The target was small ribosomal subunit protein bS6 from Chloroflexota.

Target sequence: MNGANERQYELVYILRPQLDEAGINSFDARLCEAITAQGGHDIATELWGKRTLAYPINRQYEGYYILHRFQMPPTGTEEVERLLRYSEDVMRFLLMRRDE

Starting antibody Fv, with heavy (HC) and light (LC) chains each numbered sequentially: VH: QVQLVQSGAEVKKPGSSVKVSCKASGYSFTLAFIHWVRQAPGQGLEWMGIINDLLAMLYYNQRFKGRVTITADESTSTAYMELSSLRSEDTAVYYCARQELFEPESVYWGQGTLVTVSS VL: DIVMTQTPLSLSVTPGQPASISCRSSQSLLNIFGKNSLHWYLQKPGQSPQLLIYKASNRASGVPDRFSGSGSGTDFTLKISRVEAEDVGVYYCMQSVQEPYTFGQGTKLEIK

A model of the two together, with the target as the first chain:
Amino acid sequence: MNGANERQYELVYILRPQLDEAGINSFDARLCEAITAQGGHDIATELWGKRTLAYPINRQYEGYYILHRFQMPPTGTEEVERLLRYSEDVMRFLLMRRDE
Amino acid sequence: QVQLVQSGAEVKKPGSSVKVSCKASGYSFTLAFIHWVRQAPGQGLEWMGIINDLLAMLYYNQRFKGRVTITADESTSTAYMELSSLRSEDTAVYYCARQELFEPESVYWGQGTLVTVSS
Amino acid sequence: DIVMTQTPLSLSVTPGQPASISCRSSQSLLNIFGKNSLHWYLQKPGQSPQLLIYKASNRASGVPDRFSGSGSGTDFTLKISRVEAEDVGVYYCMQSVQEPYTFGQGTKLEIK
Repeated sequence: MNGANERQYELVYILRPQLDEAGINSFDARLCEAITAQGGHDIATELWGKRTLAYPINRQYEGYYILHRFQMPPTGTEEVERLLRYSEDVMRFLLMRRDE
Repeated sequence: QVQLVQSGAEVKKPGSSVKVSCKASGYSFTLAFIHWVRQAPGQGLEWMGIINDLLAMLYYNQRFKGRVTITADESTSTAYMELSSLRSEDTAVYYCARQELFEPESVYWGQGTLVTVSS
Repeated sequence: DIVMTQTPLSLSVTPGQPASISCRSSQSLLNIFGKNSLHWYLQKPGQSPQLLIYKASNRASGVPDRFSGSGSGTDFTLKISRVEAEDVGVYYCMQSVQEPYTFGQGTKLEIK
């Protein structure tokens, strides 16, 4: 329909604190691969790391915070959200479109 | 443009409390971390804590031994820092800083609030 | 708490000459993704702090290219290739690898 319909997305997700470094890296690699498979690119990553929570999430009082910015066709959001929603390691996520 | 406006200077007695406000115009606090940093006269910067209610981020620097409380009111885009049981060494300029959630290199600072604790 | 140690604490520089400020941390500032969570701030006289360098080597928006950062792990350096009058102020390094975030003591830069 419209030409290149890529949108800018912003994602923050929180992983359970029991994951070790390898587990965090493995999950994040799978997520980035899913984004790429959906046509995502220019993935900028920010690790905030393990942080104390103001209130418990899934009975956890800490969590690992990872942030991504990327461009992707909007048709890819369902698959990215599905991966995040169904992972037992993800305590919370927020996927938003930047260009509103 | 993001502007952070802090409440005005205060003079306090030892043992009392102070509550400093930090209002952001043009932006919601839901997409930012708010930091509090203080600076005693002639001294360096000291990080006090961080908040983002949406992402459950809240941490108080333990150097304040539970005397600091940081809150945010998203309906008014205002963050607050309250320091209780004030001592003379709490005399400082108190800064809020807004760090964009998804552009963490984008950090905006308030103008600072001088709190003077005098006996 | 991660202790951040700056040297020198004071620096007097002739305009046009280079300046170099060292920051050492008591623990590695590499996060689990291998990025250095080390940042440099400048506080000009009478002003709030402003970010100069983030993640050890990236210049913040609007920062002149005469400012550069380098280093990794526990040893970091801020360099100013040619000091100008507007560079006067106190320079702080800061780590954000773990809570509580901590600053160095500051390095006061003055023009000779």

All structures and binding outcomes here were predicted by computation, and none was measured in an experiment.

With valine in place of HC Ala56 and lysine in place of LC Ser96, the first mutant ended up a weaker predicted binder than the starting design, which remained the template, or best design so far. HC Ala56 had touched target Tyr55 and formed a backbone hydrogen bond with target Ala54, while the LC Ser96 backbone had bonded to target Arg51. The mutant could not be placed reliably, but lysine near that arginine may have caused repulsion.

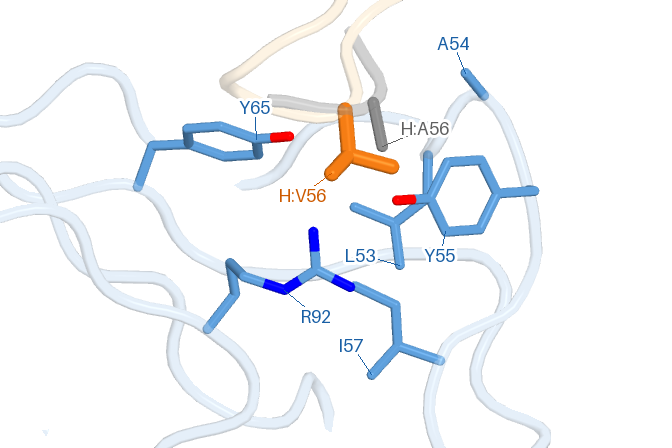
Valine in place of HC Ala56 near target Ala54 and Tyr55, with the old side chain gray, the new one orange and target residues blue. The close-ups each come from a single predicted structure, whose polar contacts are dashed; the text counts only contacts that most of the models share.

Against the target, the form with leucine in place of HC Phe33 and valine in place of HC Ala56 was predicted to perform better, and became the template. Leucine kept the contact with target Trp48. Valine preserved the backbone bond and spread across target Leu53, Ala54, Tyr55 and Ile57, plausibly filling this hydrophobic loop better than alanine. Neither replacement was isolated, but LC Lys96 now looked the likelier cause of the earlier loss.

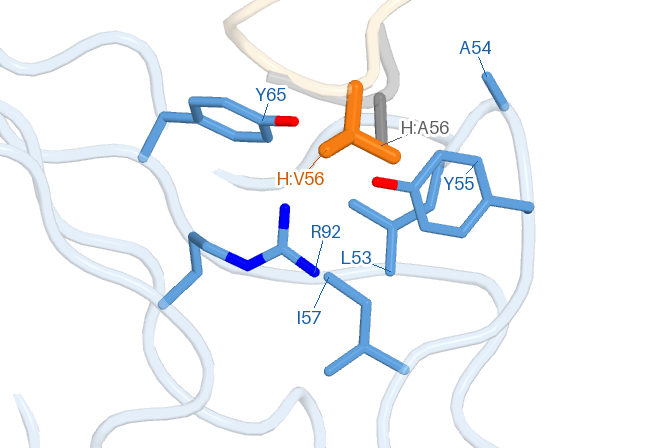
Valine in place of HC Ala56, beside target Leu53, Ala54, Tyr55 and Ile57.

In predicted binding, the mutant with aspartate in place of HC Leu54 and lysine in place of HC Leu101 was severely impaired. The first leucine had rested on target Leu94, the second on target Trp48 and Leu67. No dependable pose emerged, though burying charges against such nonpolar surfaces is usually costly.

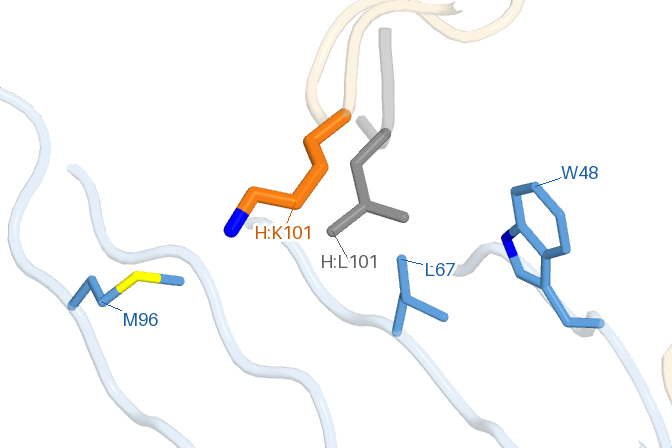
Lysine in place of HC Leu101, overlaid on the template's pose near target Trp48, Leu67 and Met96.

Alanine in place of HC Leu31 with valine in place of LC Tyr101 was computed to be affinity-reducing. Neither smaller side chain held on to the target, so the leucine's contact with target Met96 and the tyrosine's hydrogen bond to target Arg51 both disappeared.

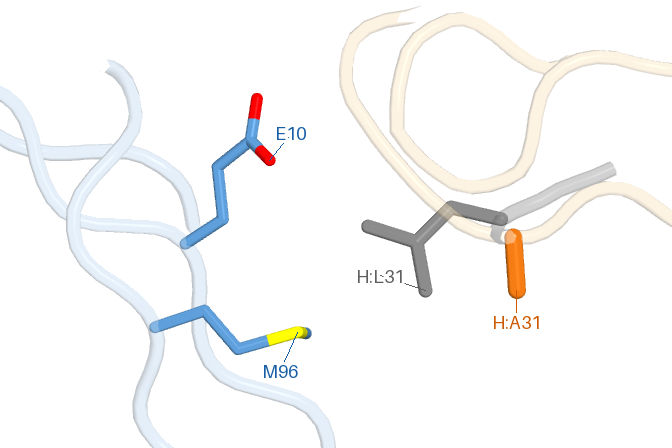
Alanine in place of HC Leu31, near target Glu10 and Met96.

Given phenylalanine in place of HC Leu55 and tyrosine in place of LC Ile32, the antibody came out weaker in the prediction. Phenylalanine added target Leu94 to the existing Val12 contact, while tyrosine reached target Ile24 and hydrogen-bonded to target Tyr64. HC Met57 lost target Arg51, but the contacts did not clearly explain the decline.

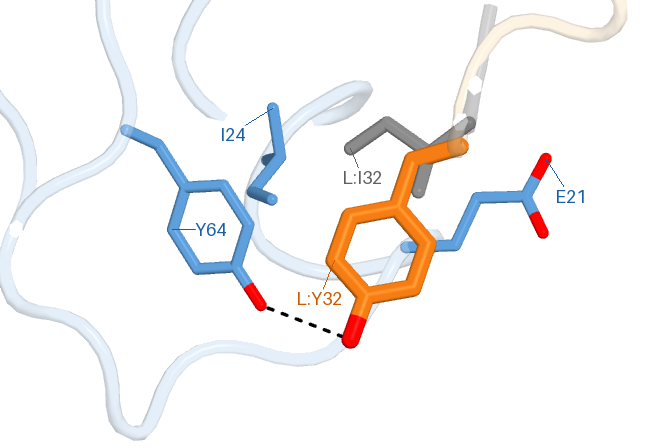
Tyrosine in place of LC Ile32, near target Glu21, Ile24 and Tyr64.

The form with tyrosine in place of HC Leu55 and valine in place of HC Phe102 was predicted to perform worse than the template. Tyrosine made the same contacts as phenylalanine had at HC 55. Valine kept target Leu67 and His68 but lost target Glu10, Leu11 and Met96 and the backbone bond to target Arg69, suggesting it was too small to span these strands.

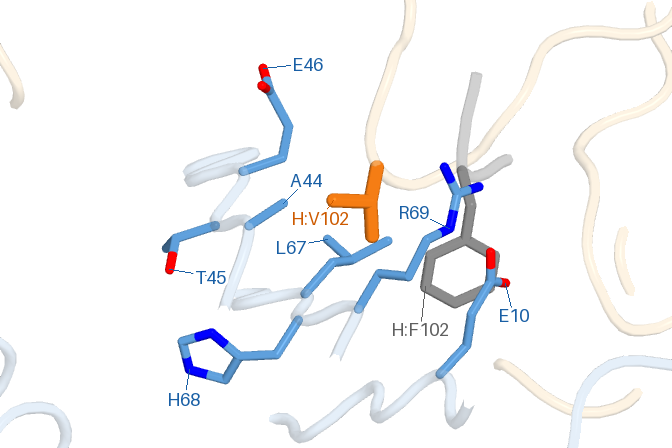
Valine in place of HC Phe102, near target Ala44, Leu67, His68 and Arg69.

Modelled binding of the mutant with glycine in place of HC Val56 and methionine in place of LC Glu99 was impaired. Glycine retained the backbone bond to target Ala54 but had no side chain to fill the loop. Methionine lay against target Arg51 and gave up the glutamate's hydrogen bonds to target Thr52. Either loss could have mattered.

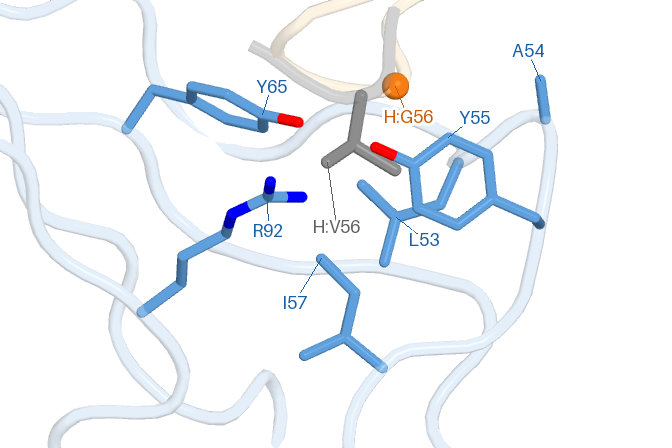
Glycine in place of HC Val56, beside target Leu53, Ala54, Tyr55 and Ile57.

Asparagine in place of LC Ile32 with lysine in place of LC Glu99 was predicted to be strongly affinity-reducing. The isoleucine had touched target Tyr64, and the glutamate had bonded to target Thr52. The new pose was uncertain, so repulsion between lysine and nearby target Arg51 was only a possible explanation.

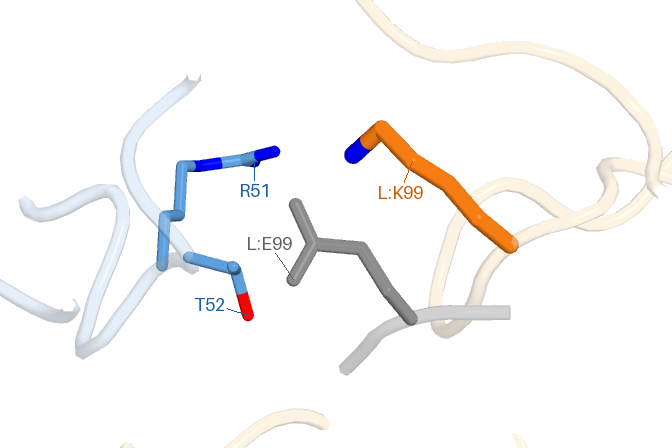
Lysine in place of LC Glu99, near target Arg51 and Thr52.

With isoleucine in place of HC Leu58 and glycine in place of LC Val97, the antibody was expected to bind much like the template, which was kept. Isoleucine still touched target Ala54, and glycine still bonded to target Arg51 through its backbone, an interaction that needs no side chain.

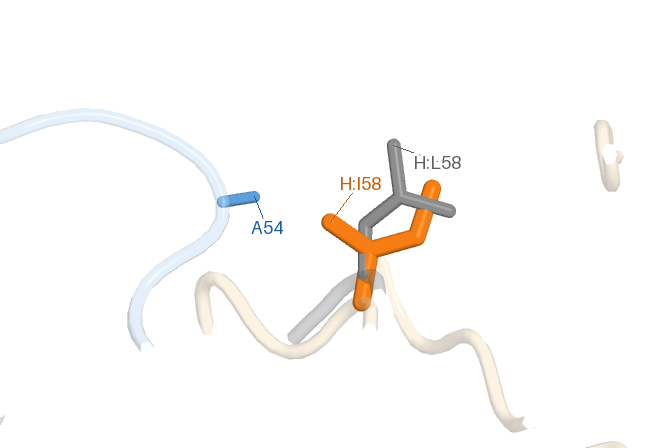
Isoleucine in place of HC Leu58, beside target Ala54.

Against the target, the form with isoleucine in place of HC Leu31 and phenylalanine in place of LC Ile32 fared worse in the prediction. Isoleucine added target Leu94, and phenylalanine added target Asp20, Glu21 and Ile24. Losses elsewhere may have outweighed these gains: HC Phe102 left target Leu11, and LC Glu99 lost its bond to the target Thr52 backbone.

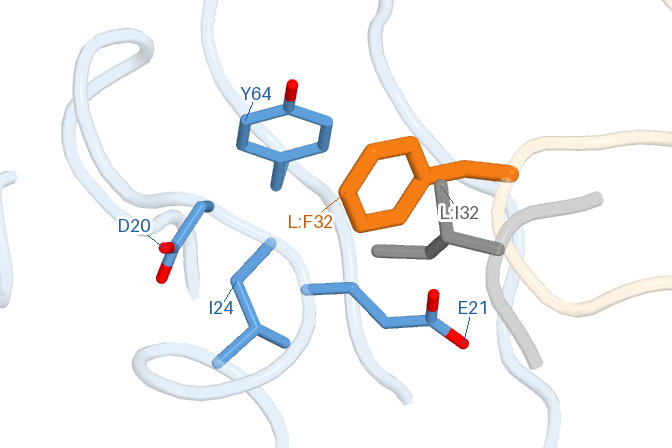
Phenylalanine in place of LC Ile32, near target Asp20, Glu21, Ile24 and Tyr64.

In computed binding, the mutant with leucine in place of HC Met57 and tyrosine in place of HC Glu103 was improved, and both replacements entered the template. Leucine kept target Tyr65 while releasing target Arg51. Tyrosine traded a salt bridge with target Arg69 for packing against target Arg69 and Arg98, plus hydrogen bonds to target Gln8 and Arg98. Aromatic rings sit well against arginine, which may have repaid the lost charge pairing.

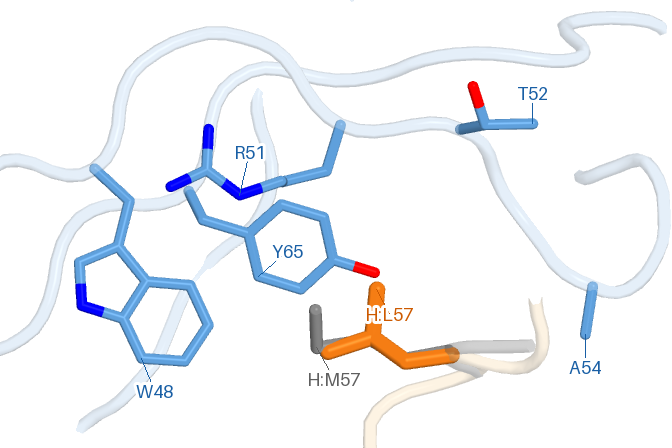
Leucine in place of HC Met57, near target Trp48, Arg51 and Tyr65.

Serine in place of HC Phe102 with tryptophan in place of LC Glu99 was modelled as affinity-reducing. Serine hydrogen-bonded to target Glu10 but abandoned target Leu11, Val12, Leu67, His68 and Met96. Tryptophan leaned on target Arg51 and Thr52 without the glutamate's hydrogen bonds. The new contacts were apparently poor substitutes.

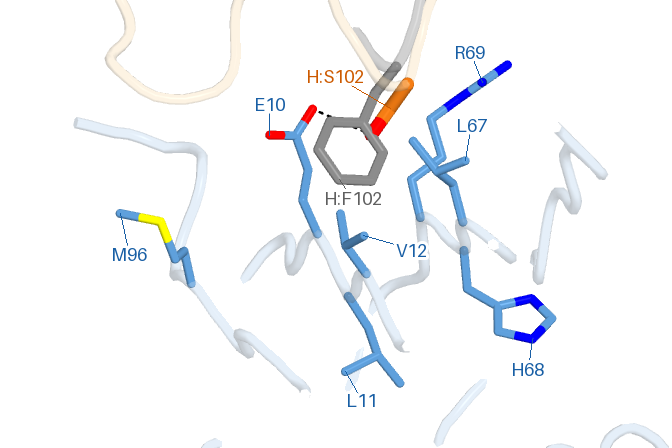
Serine in place of HC Phe102, near target Glu10, Val12, Leu67 and Arg69.

With aspartate in place of HC Phe102 and serine in place of HC Pro104, the antibody ended up a far weaker predicted binder. The ring's broad footprint shrank to a glancing contact with target Arg69, and serine only grazed target Glu46, where proline had rested. A carboxylate probably suited this largely nonpolar patch beside target Glu10 poorly.

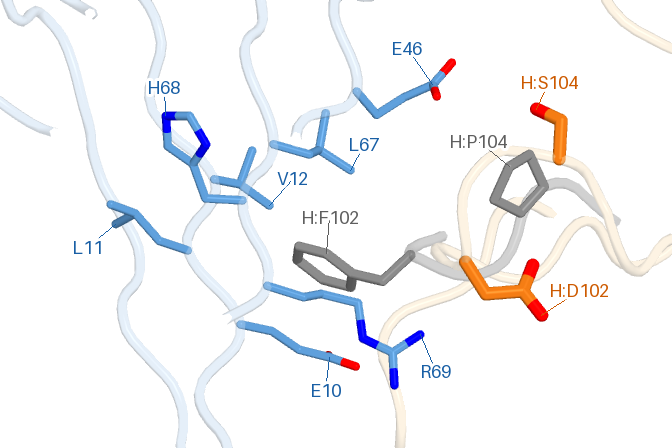
Aspartate in place of HC Phe102 and serine in place of HC Pro104, near target Glu10, Glu46, Leu67 and Arg69.

The form with valine in place of HC Leu101 and tryptophan in place of HC Glu105 was predicted to outperform the template, and replaced it. Valine met both target Trp48 and Leu67, whereas leucine had by then touched only the former. Tryptophan merely brushed target Arg69, from a position with no lasting contact before. A snugger hydrophobic fit was plausible, but the two effects could not be separated.

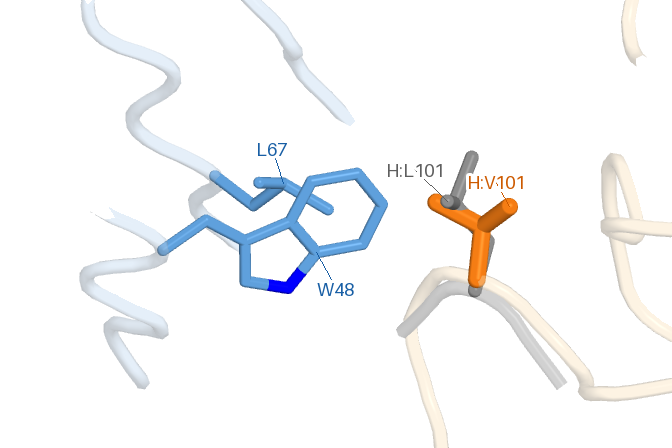
Valine in place of HC Leu101, beside target Trp48 and Leu67.

Predicted binding of the mutant with tyrosine in place of HC Leu58 and lysine in place of HC Pro104 was greatly impaired. Tyrosine made fuller contact with target Ala54, but lysine lost target Glu46 despite their opposite charges. HC Phe102 and Tyr103 also shed contacts, suggesting that the rigid proline had shaped their loop.

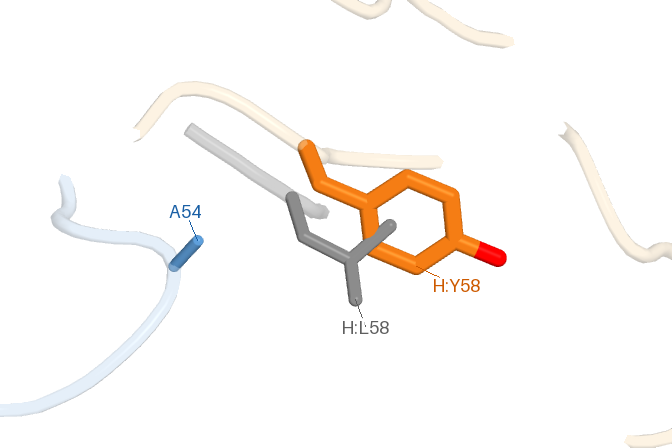
Tyrosine in place of HC Leu58, beside target Ala54.

Aspartate in place of LC Val97 with tryptophan in place of LC Tyr101 was computed to reduce affinity. Aspartate kept the backbone bond to target Arg51 without gaining a salt bridge, and tryptophan, like tyrosine, only skimmed that arginine. These local contacts explained little, although elsewhere HC Val101 lost target Leu67 and HC Tyr103 lost a hydrogen bond to target Glu10.

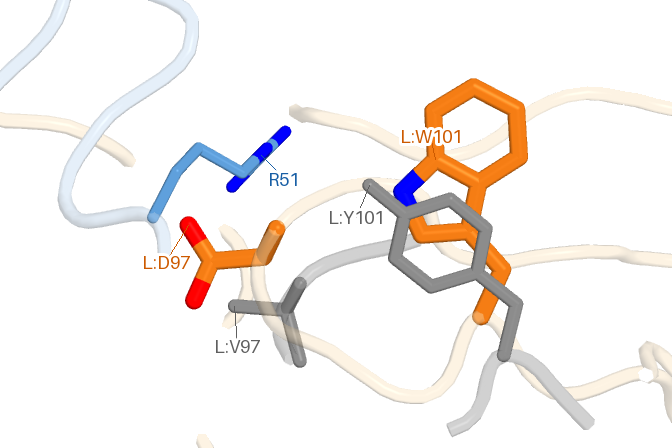
Aspartate in place of LC Val97 and tryptophan in place of LC Tyr101, near target Arg51.

Given glycine in place of HC Val56 and glutamate in place of HC Tyr103, the antibody came out far weaker in the prediction. Glycine again kept only the backbone bond. Glutamate lost the tyrosine's hydrogen bonds to target Glu10 and Arg98 and did not recover its original salt bridge with target Arg69. Stripping packing from two separate patches probably explained the large drop.

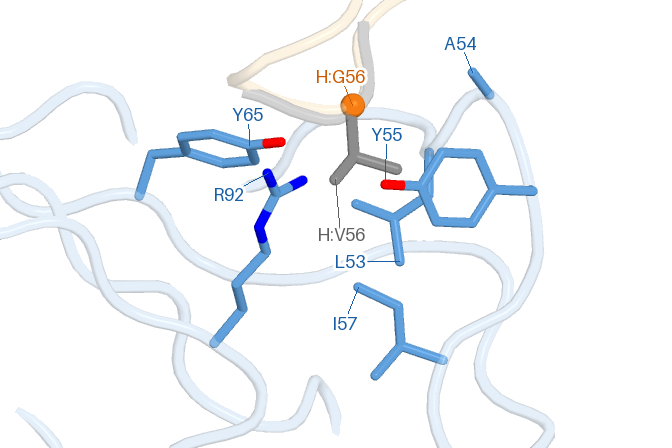
Glycine in place of HC Val56, near target Leu53, Ala54, Tyr55 and Ile57.

The best design overall carried HC Leu33, Val56, Leu57, Val101, Tyr103 and Trp105 with an unchanged LC. It was predicted to bind far better than the starting antibody, and its interface was modelled with confidence.

Final sequence: VH: QVQLVQSGAEVKKPGSSVKVSCKASGYSFTLALIHWVRQAPGQGLEWMGIINDLLVLLYYNQRFKGRVTITADESTSTAYMELSSLRSEDTAVYYCARQEVFYPWSVYWGQGTLVTVSS VL: DIVMTQTPLSLSVTPGQPASISCRSSQSLLNIFGKNSLHWYLQKPGQSPQLLIYKASNRASGVPDRFSGSGSGTDFTLKISRVEAEDVGVYYCMQSVQEPYTFGQGTKLEIK

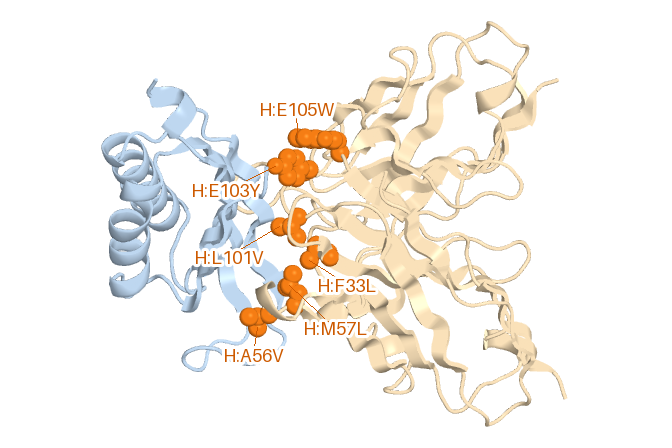
The whole final complex, with the target pale blue, the binder pale orange and side chains that differ from the start as orange spheres.

For this target, the predictions favored aromatic and compact nonpolar side chains over its strands. HC Phe102 spanned the patch around target Val12, Leu67 and Met96, HC Tyr103 lay against target Arg69 and Arg98, and HC Pro104 probably supported both. Aliphatic residues suited HC 33 and 101 at target Trp48, HC 57 at target Tyr65, and HC 56 in the target loop from Leu53 to Ile57. The LC supplied hydrogen bonds, from the backbone at LC 96 and 97 to target Arg51 and from LC Glu99 to target Thr52.

The predictions disfavored shrinking HC 56 or 102, putting charges against nonpolar patches, adding lysine near target Arg51, and replacing LC Glu99 or HC Pro104. Mutants with aromatic rings at HC 55 or LC 32 also fared worse, even though those rings touched more of the target. Because replacements always came in pairs, each preference for a single position remained an inference.